Researcher: The surface this antibody Fv covers on ThiS, a thiamine biosynthesis protein from Chlorobiaceae, takes in strand residues, nearby loops and the C-terminal tail.

The target is: MITITLNGRQREIQEGSTVEDILSIIGAEKQRVAVVVNENIVYPEKRGSVLLREKDQVEVLSFVAGG

The starting design is: VH: EVQLVESGGGLVQPGGSLRLSCAASGFTIDYNSIHWVRQAPGKGLEWVASIILAIGDKSYADSVKGRFTISADTSKNTAYLQMNSLRAEDTAVYYCARWNGQYPNGGEPSDRLDYWGQGTLVTVSS VL: DIQMTQSPSSLSASVGDRVTITCRASQSISNYLAWYQQKPGKAPKLLIYSASTLQSGVPSRFSGSRSGTDFTLTISSLQPEDFATYYCQQSDELPLTFGQGTKVEIK

In silico complex, binder last:
């Protein structure tokens, strides 16, 4: 298990988790969101390949749903 | 400090064009969506368009689809609203506003337009 | 599109009065509702989001509540600087839609 900060709160996740895995855990996988890891945007096409590490700072930003 | 400054408004004839700018400072537009909201003189607020750079998405109100185009230039931290085929009913003060929100992590939604520019007046008249 | 029906259209009140403004959504929007204050010649200013969460720097005399699709903005003791027009806005889906506004005037 590793510890990350997700939207300002600490969260324990399994070592080897990707950005896509975190989105699935919080229910955001198919939602209109932006993901920022350590001040870098992780675009949708990269989310399955970007690994999260101990103490990563992750922000998941939401946008209004398109109807 | 977060600021948004609109510019590019003016007087145009029906059928004319204008390009509005929304210069942002104190945050980067790469992470946030930018919305244009307009207010006709003495009237209420009407949403016009939005751009979400982080996912490459643009949306428009039905009243402006096909005539208005939203865009952004990240190197200038500026969003734009290109307005073509202008009509008298497009006369309004145009505001840009920053969308802010975090996806819920067990909490309540936080989505809102938290900062607005001062507005720029567009008058469409013969 | 989600219609926001705001009432009253205007009201007159005295400093110190308790003022209540209501807004009804045409469908469920959960807590995706914000309230804005607008003074003449100025941009809207965010007061409340998520139905009841006070924006930073907004005085505590402002509060919001929800009952189903009915939302209420309350000013517990009206101050001279609170004379303005107030708008509700749903943020559940595009297009973003606003109530028609409530003008609060000095009595």
């Amino acid at each position: 298990m590793i510890t990350i900060t997700l939207n300002g709160r600490q969260r324990e996740i399994q070592e080897g988790s990707t950005v896509e895995d975190i989105l699935s855990i919080i229910g955001a996988e198919k939602q209109r969101v932006a993901v920022v890891v350590n001040e870098n945007i992780v675009y949708p096409e990269k989310r399955g390949s970007v690994l999260l590490r101990e103490k990563d700072q992750v922000e998941v930003l939401s946008f209004v749903a398109g109807g | 400090e977060v600021q948004l400054v609109e510019s590019g408004g003016g007087l145009v004839q029906p059928g004319g064009s204008l390009r509005l700018s929304c210069a942002a400072s104190g945050f980067t537009i790469d992470y946030n969506s930018i919305h244009w909201v307009r207010q006709a003189p003495g009237k209420g607020l009407e949403w016009v368009a939005s751009i979400i750079l982080a996912i490459g998405d643009k949306s428009y109100a039905d009243s402006v689809k096909g005539r208005f185009t939203i865009s952004a230039d990240t190197s200038k931290n500026t969003a734009y609203l290109q307005m073509n085929s202008l009509r008298a009913e497009d006369t309004a003060v145009y505001y840009c506003a920053r969308w802010n929100g975090q996806y819920p992590n067990g909490g309540e939604p936080s989505d809102r337009l938290d900062y607005w520019g001062q507005g720029t007046l567009v008058t469409v008249s013969s | 599109d989600i219609q926001m029906t705001q009432s009253p259209s205007s009201l007159s009140a005295s400093v110190g009065d308790r003022v209540t403004i209501t807004c009804r959504a045409s469908q469920s929007i959960s807590n995706y509702l914000a309230w804005y204050q607008q003074k003449p010649g100025k941009a809207p200013k965010l007061l409340i989001y998520s139905a009841s969460t006070l924006q930073s720097g907004v005085p505590s005399r402002f509060s919001g509540s929800r009952s189903g699709t009915d939302f209420t903005l309350t000013i517990s003791s009206l101050q001279p600087e609170d004379f303005a027009t107030y708008y509700c806005q749903q943020s559940d889906e595009l297009p973003l839609t606003f109530g028609q506004g409530t003008k609060v005037e000095i009595k």

Modeller: Numbering is sequential along each chain. The structures and binding effects, however plausible, are computed rather than measured. Each step is compared with the baseline, the best design so far.

Researcher: Take light-chain S to G at position 91 and L to M at 96. S91 grazes target V64, and L96 rests against it. Is the variant predicted to bind more strongly?

Modeller: No, it appears to bind more weakly, with no reliable pose. Either substitution might disturb the fit around V64. The baseline stays.

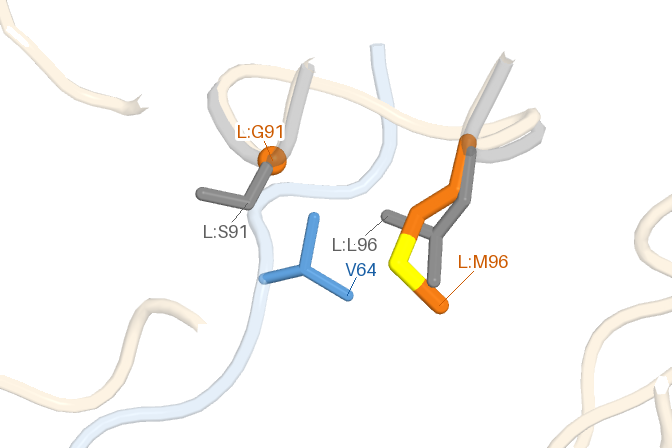
Light-chain S to G at 91 and L to M at 96 are laid onto the earlier pose near V64, with old side chains gray, new ones orange and target residues blue. Only one of the repeated predictions is pictured each time, with dashes for its possible hydrogen bonds; the description keeps to bonds found in a majority of the models.

Researcher: Consider heavy-chain I to L at 52 and G to K at 101, with light-chain S to A at 91. I52 touches target F63, G101 pairs backbones with target S62, and S91 skims V64. Should binding hold, rise or fall?

Modeller: It is likely to fall, so none is kept. The placement is uncertain, but lysine may crowd a close backbone approach that glycine allows.

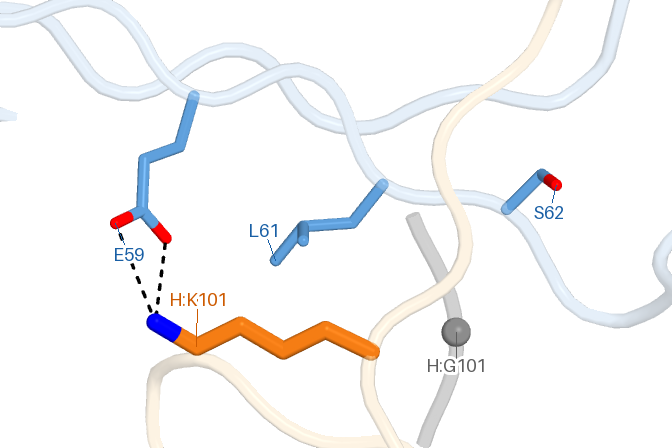
Heavy-chain G to K at 101 is shown with target E59, L61 and S62.

Researcher: Heavy-chain W99 covers target F63 and V64 and hydrogen-bonds to the S62 backbone, while Q102 touches target N7. Do W to I at 99 and Q to Y at 102 weaken or strengthen the association?

Modeller: They are predicted to weaken it, and are dropped. No dependable pose emerges, though isoleucine lacks tryptophan's broad ring and hydrogen-bond donor, which may matter.

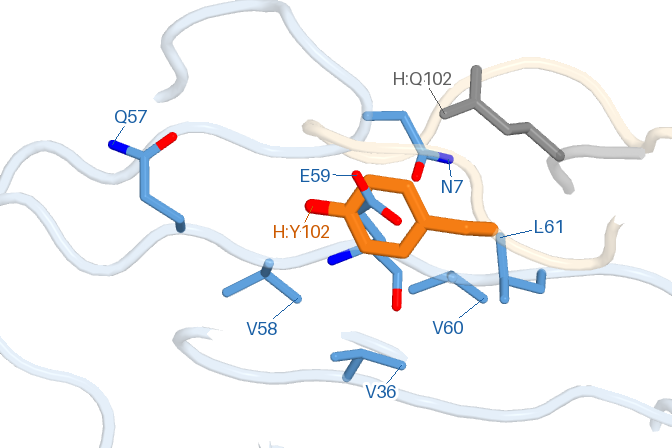
Heavy-chain Q to Y at 102 is laid onto the earlier pose near target N7, E59 and V60.

Researcher: What about heavy-chain S to I at 33 and W to Q at 99, with light-chain L to Q at 94? S33 and W99 meet target F63; L94 touches V64 and pairs backbones with A65. Tighter or looser?

Modeller: Looser in the prediction, with no trustworthy pose, so the baseline stands. Polar glutamines plausibly make poor cover for this hydrophobic stretch.

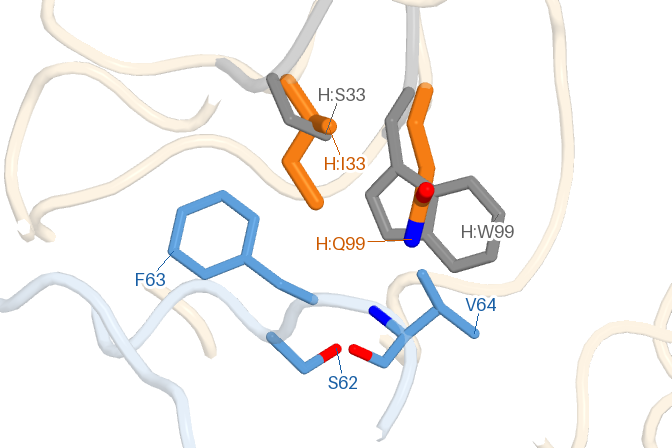
Heavy-chain W to Q at 99 and S to I at 33 are laid onto the earlier pose beside target S62, F63 and V64.

Researcher: Now heavy-chain I to F at 52 and W to R at 99, with light-chain L to F at 94. The old residues all lie against target F63 or V64. Is stronger binding predicted?

Modeller: No, it appears weaker, and the set is discarded. The pose is unresolved. Arginine's charge beside hydrophobic residues is one suspect, but the phenylalanines cannot be judged separately.

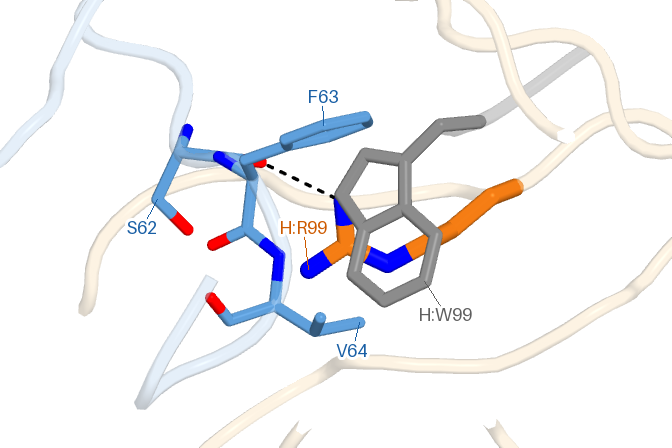
Heavy-chain W to R at 99 is shown with target S62, F63 and V64.

Researcher: Take heavy-chain I to L at 55 and Y to K at 103, with light-chain L to F at 94. I55 touches target R32, L94 touches V64, and Y103 nestles among I26, A28, Q31, V33 and V60. Is binding expected to hold, rise or fall?

Modeller: It probably falls, leaving the baseline unchanged. Without a settled pose I can only infer that lysine fills that largely nonpolar site poorly.

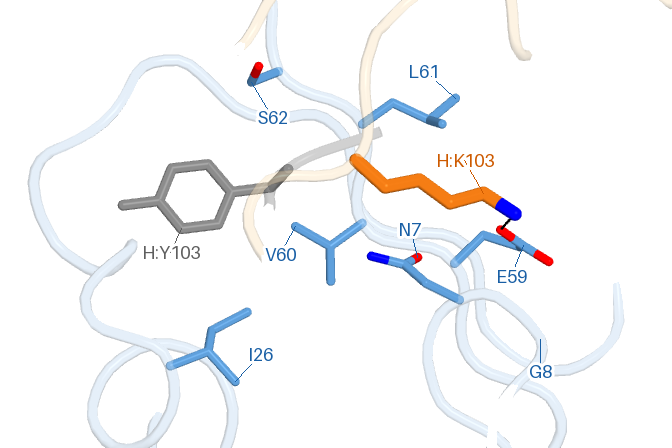
Heavy-chain Y to K at 103 is shown with target N7, I26, V60 and S62.

Researcher: Consider heavy-chain Y to I at 31 and D to Q at 57, with light-chain D to V at 92. Y31 touches target V36 and I41 and hydrogen-bonds to the E39 backbone. D57 forms a salt bridge with target R32, and D92 brushes V64 and A65. Does the association weaken or strengthen?

Modeller: It is modelled as weaker, with no clear placement, so none carries forward. Removing the charge opposite R32 could contribute, as could losing tyrosine's hydroxyl.

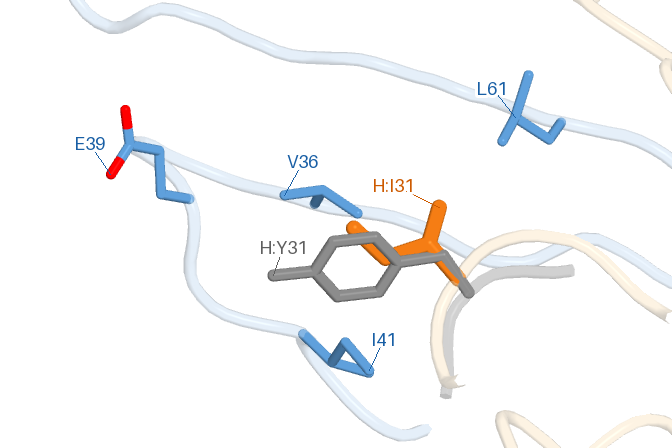
Heavy-chain Y to I at 31 is shown with target V36, E39 and I41.

Researcher: What of heavy-chain Y to R at 31, again replacing the ring on target V36 and I41, with light-chain E to D at 93, where E93 only grazes V64 and A65? Tighter or looser?

Modeller: Tighter, by prediction, and both enter the baseline. R31 still touches V36 and I41, trading the E39 bond for a salt bridge with target E59. D93 hydrogen-bonds to the target G67 backbone. Either may help, apparently outweighing a lost hydrogen bond between heavy-chain N105 and target R11.

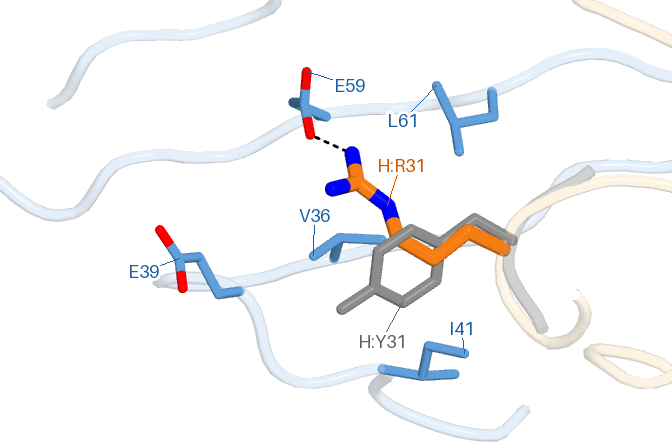
Heavy-chain Y to R at 31 is shown with target V36, E39, I41 and E59.

Researcher: Heavy-chain S33 and I52 both contact target F63. Are S to K at 33 and I to T at 52 predicted to bind more strongly?

Modeller: No, far more weakly, and both are dropped. No convincing pose remains. Added charge and reduced hydrophobic surface probably suit the F63 ring badly.

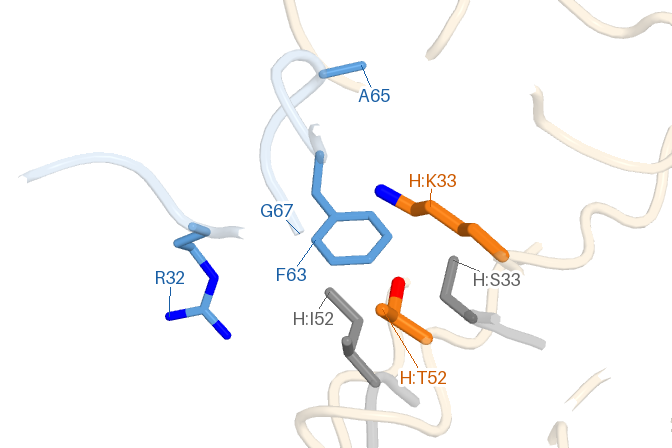
Heavy-chain S to K at 33 and I to T at 52 are shown with target R32 and F63.

Researcher: Take heavy-chain I to Y at 55 and D to W at 57. I55 leans on target R32, and D57 pairs with its charge. Should binding hold, rise or fall?

Modeller: It is likely to fall, so the baseline stays. Y55 adds contact with target V33 and F63 and a hydrogen bond to the V33 backbone, but W57 merely rests on R32. The extra packing seemingly cannot repay the lost salt bridge.

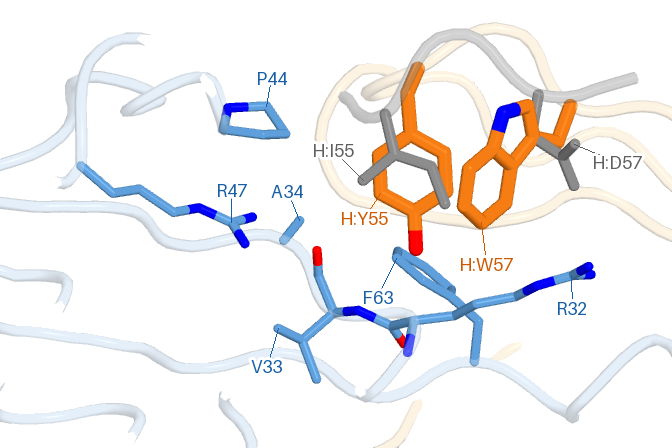
Heavy-chain I to Y at 55 and D to W at 57 are shown with target R32, V33 and F63.

Researcher: Heavy-chain Y103 sits between target I26, V33 and V60, and N105 now touches I26. Do Y to N at 103 and N to W at 105 weaken or strengthen the association?

Modeller: They are predicted to weaken it, and neither stays. The pose is unreliable; asparagine may leave the ring's site underfilled, or tryptophan may fit badly.

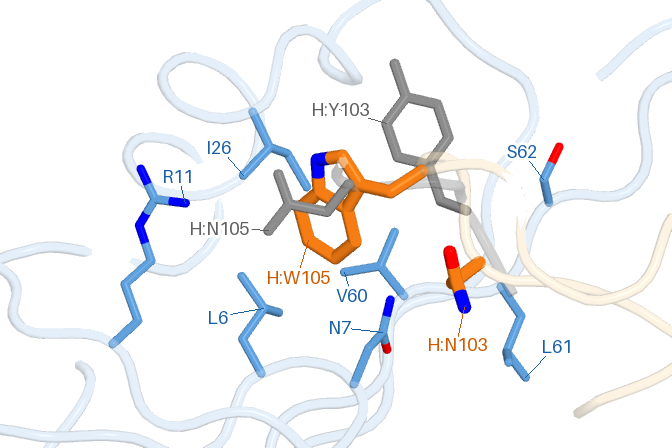
Heavy-chain Y to N at 103 and N to W at 105 are shown with target R11, I26 and V60.

Researcher: Consider heavy-chain R to M at 31, W to H at 99 and Q to W at 102. R31 pairs with target E59, W99 covers F63 and V64, and Q102 contacts N7 and S62. Tighter or looser?

Modeller: Much looser in the prediction, without a credible pose, so all are discarded. Losing the salt bridge while shrinking the ring at 99 could explain it, though W102 may share the blame.

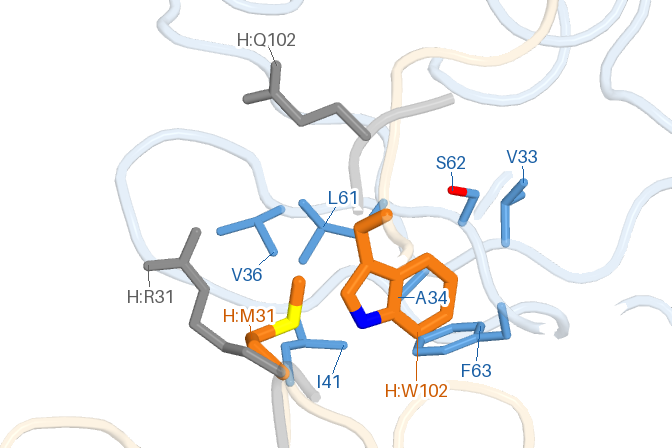
Heavy-chain Q to W at 102 and R to M at 31 are laid onto the earlier pose near target V36, I41, L61 and S62.

Researcher: Now heavy-chain D to E at 30, I to F at 52 and N to D at 105. The old residues touch target I41, F63 and I26, respectively. Is stronger binding predicted?

Modeller: Yes, it appears stronger, and this becomes the baseline. E30 adds a hydrogen bond to target Y43, F52 spreads across V33, A34 and F63, and D105 forms a salt bridge with R11. Each could contribute. F52's earlier setback may therefore reflect its companion substitutions.

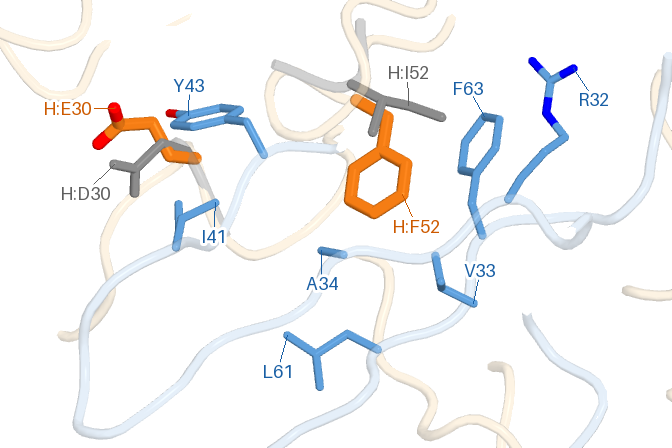
Heavy-chain I to F at 52 and D to E at 30 are shown with target V33, A34, Y43 and F63.

Researcher: Take heavy-chain R to Y at 31 and D to T at 105, where the old residues form salt bridges with target E59 and R11. Should binding hold, rise or fall?

Modeller: It is expected to fall, so R31 and D105 remain. Y31 recovers its original contacts and T105 still touches target I26, but both salt bridges vanish. That suggests charge pairing matters, without showing which site matters more.

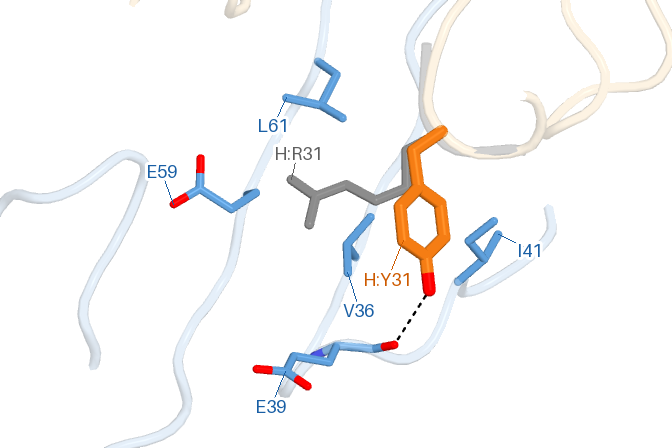
Heavy-chain R to Y at 31 is shown with target V36, E39, I41 and E59.

Researcher: What about heavy-chain S to G at 33, F to Y at 52 and Y to G at 103? S33 and F52 meet target F63, while Y103 lies among I26, V33 and V60. Does the association weaken or strengthen?

Modeller: It is predicted to weaken greatly, and the baseline stands. No firm pose results. Glycine at 103 removes the whole side chain from its site, a likely cost though not an isolated one.

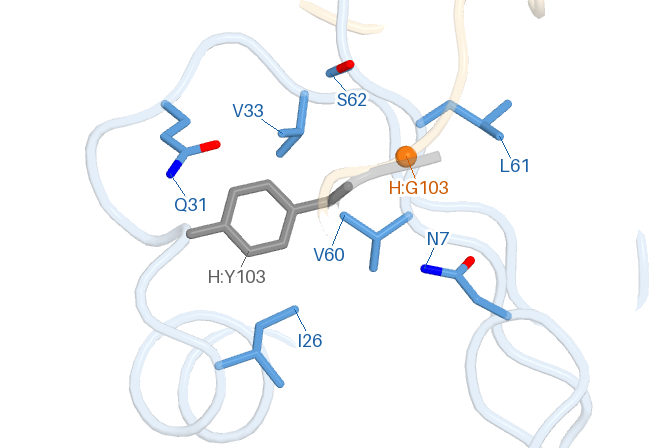
Heavy-chain Y to G at 103 is shown with target I26, Q31, V33 and V60.

Researcher: Consider heavy-chain D to E at 57 and light-chain D to Y at 92. D57 pairs with target R32, and D92 skims V64, A65 and G66. Tighter or looser?

Modeller: Tighter, as modelled, and both are kept. The longer E57 retains the salt bridge and also lies against R32. Y92 rests on target A65 and G66, with backbone hydrogen bonds to them. Both plausibly extend the contact while preserving the charge pair.

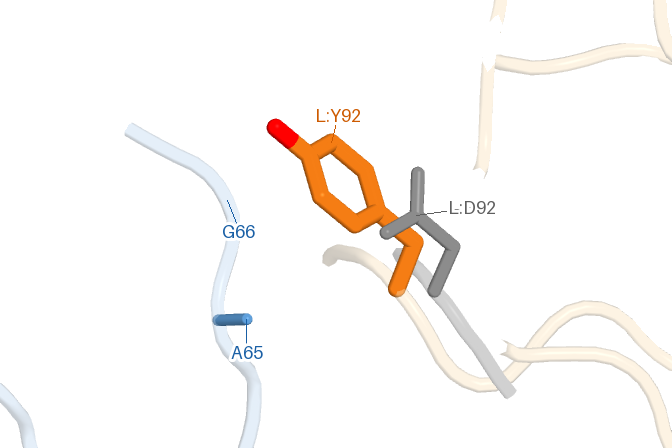
Light-chain D to Y at 92 is shown with target A65 and G66.

Researcher: Which design is best overall?

Modeller: This latest one, predicted to bind far better than the start, with moderate confidence in its interface. It carries heavy-chain E30, R31, F52, E57 and D105, and light-chain Y92 and D93.

Its sequence is: VH: EVQLVESGGGLVQPGGSLRLSCAASGFTIERNSIHWVRQAPGKGLEWVASIFLAIGEKSYADSVKGRFTISADTSKNTAYLQMNSLRAEDTAVYYCARWNGQYPDGGEPSDRLDYWGQGTLVTVSS VL: DIQMTQSPSSLSASVGDRVTITCRASQSISNYLAWYQQKPGKAPKLLIYSASTLQSGVPSRFSGSRSGTDFTLTISSLQPEDFATYYCQQSYDLPLTFGQGTKVEIK

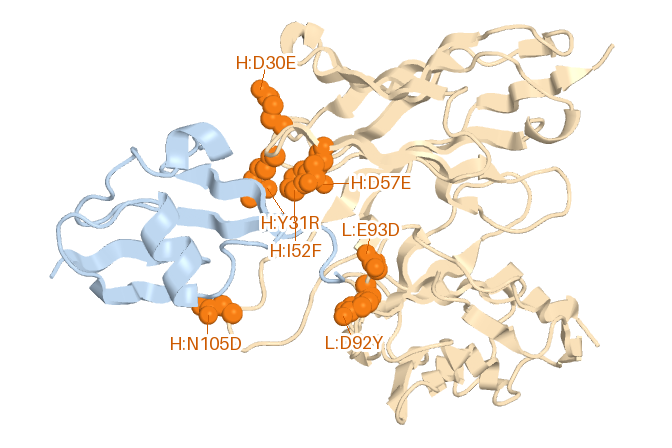
The final complex has the target pale blue, the binder pale orange and side chains that differ from the start as orange spheres.

Researcher: What does this target want from a binder?

Modeller: The predictions favor an aromatic core: heavy-chain Y103 among target I26, V33 and V60, with W99 and F52 around F63. Heavy-chain G101 pairs backbones with target S62, while light-chain L94 and Y92 cover the tail. Around that core they favor complementary charges: heavy-chain arginine at 31 for target E59, glutamate at 57 for R32, and aspartate at 105 for R9 and R11.

They argue against replacing heavy-chain W99 or Y103, putting charge beside target F63, or giving up salt bridges for bulk. Since every step combines substitutions, each single-position preference remains an inference.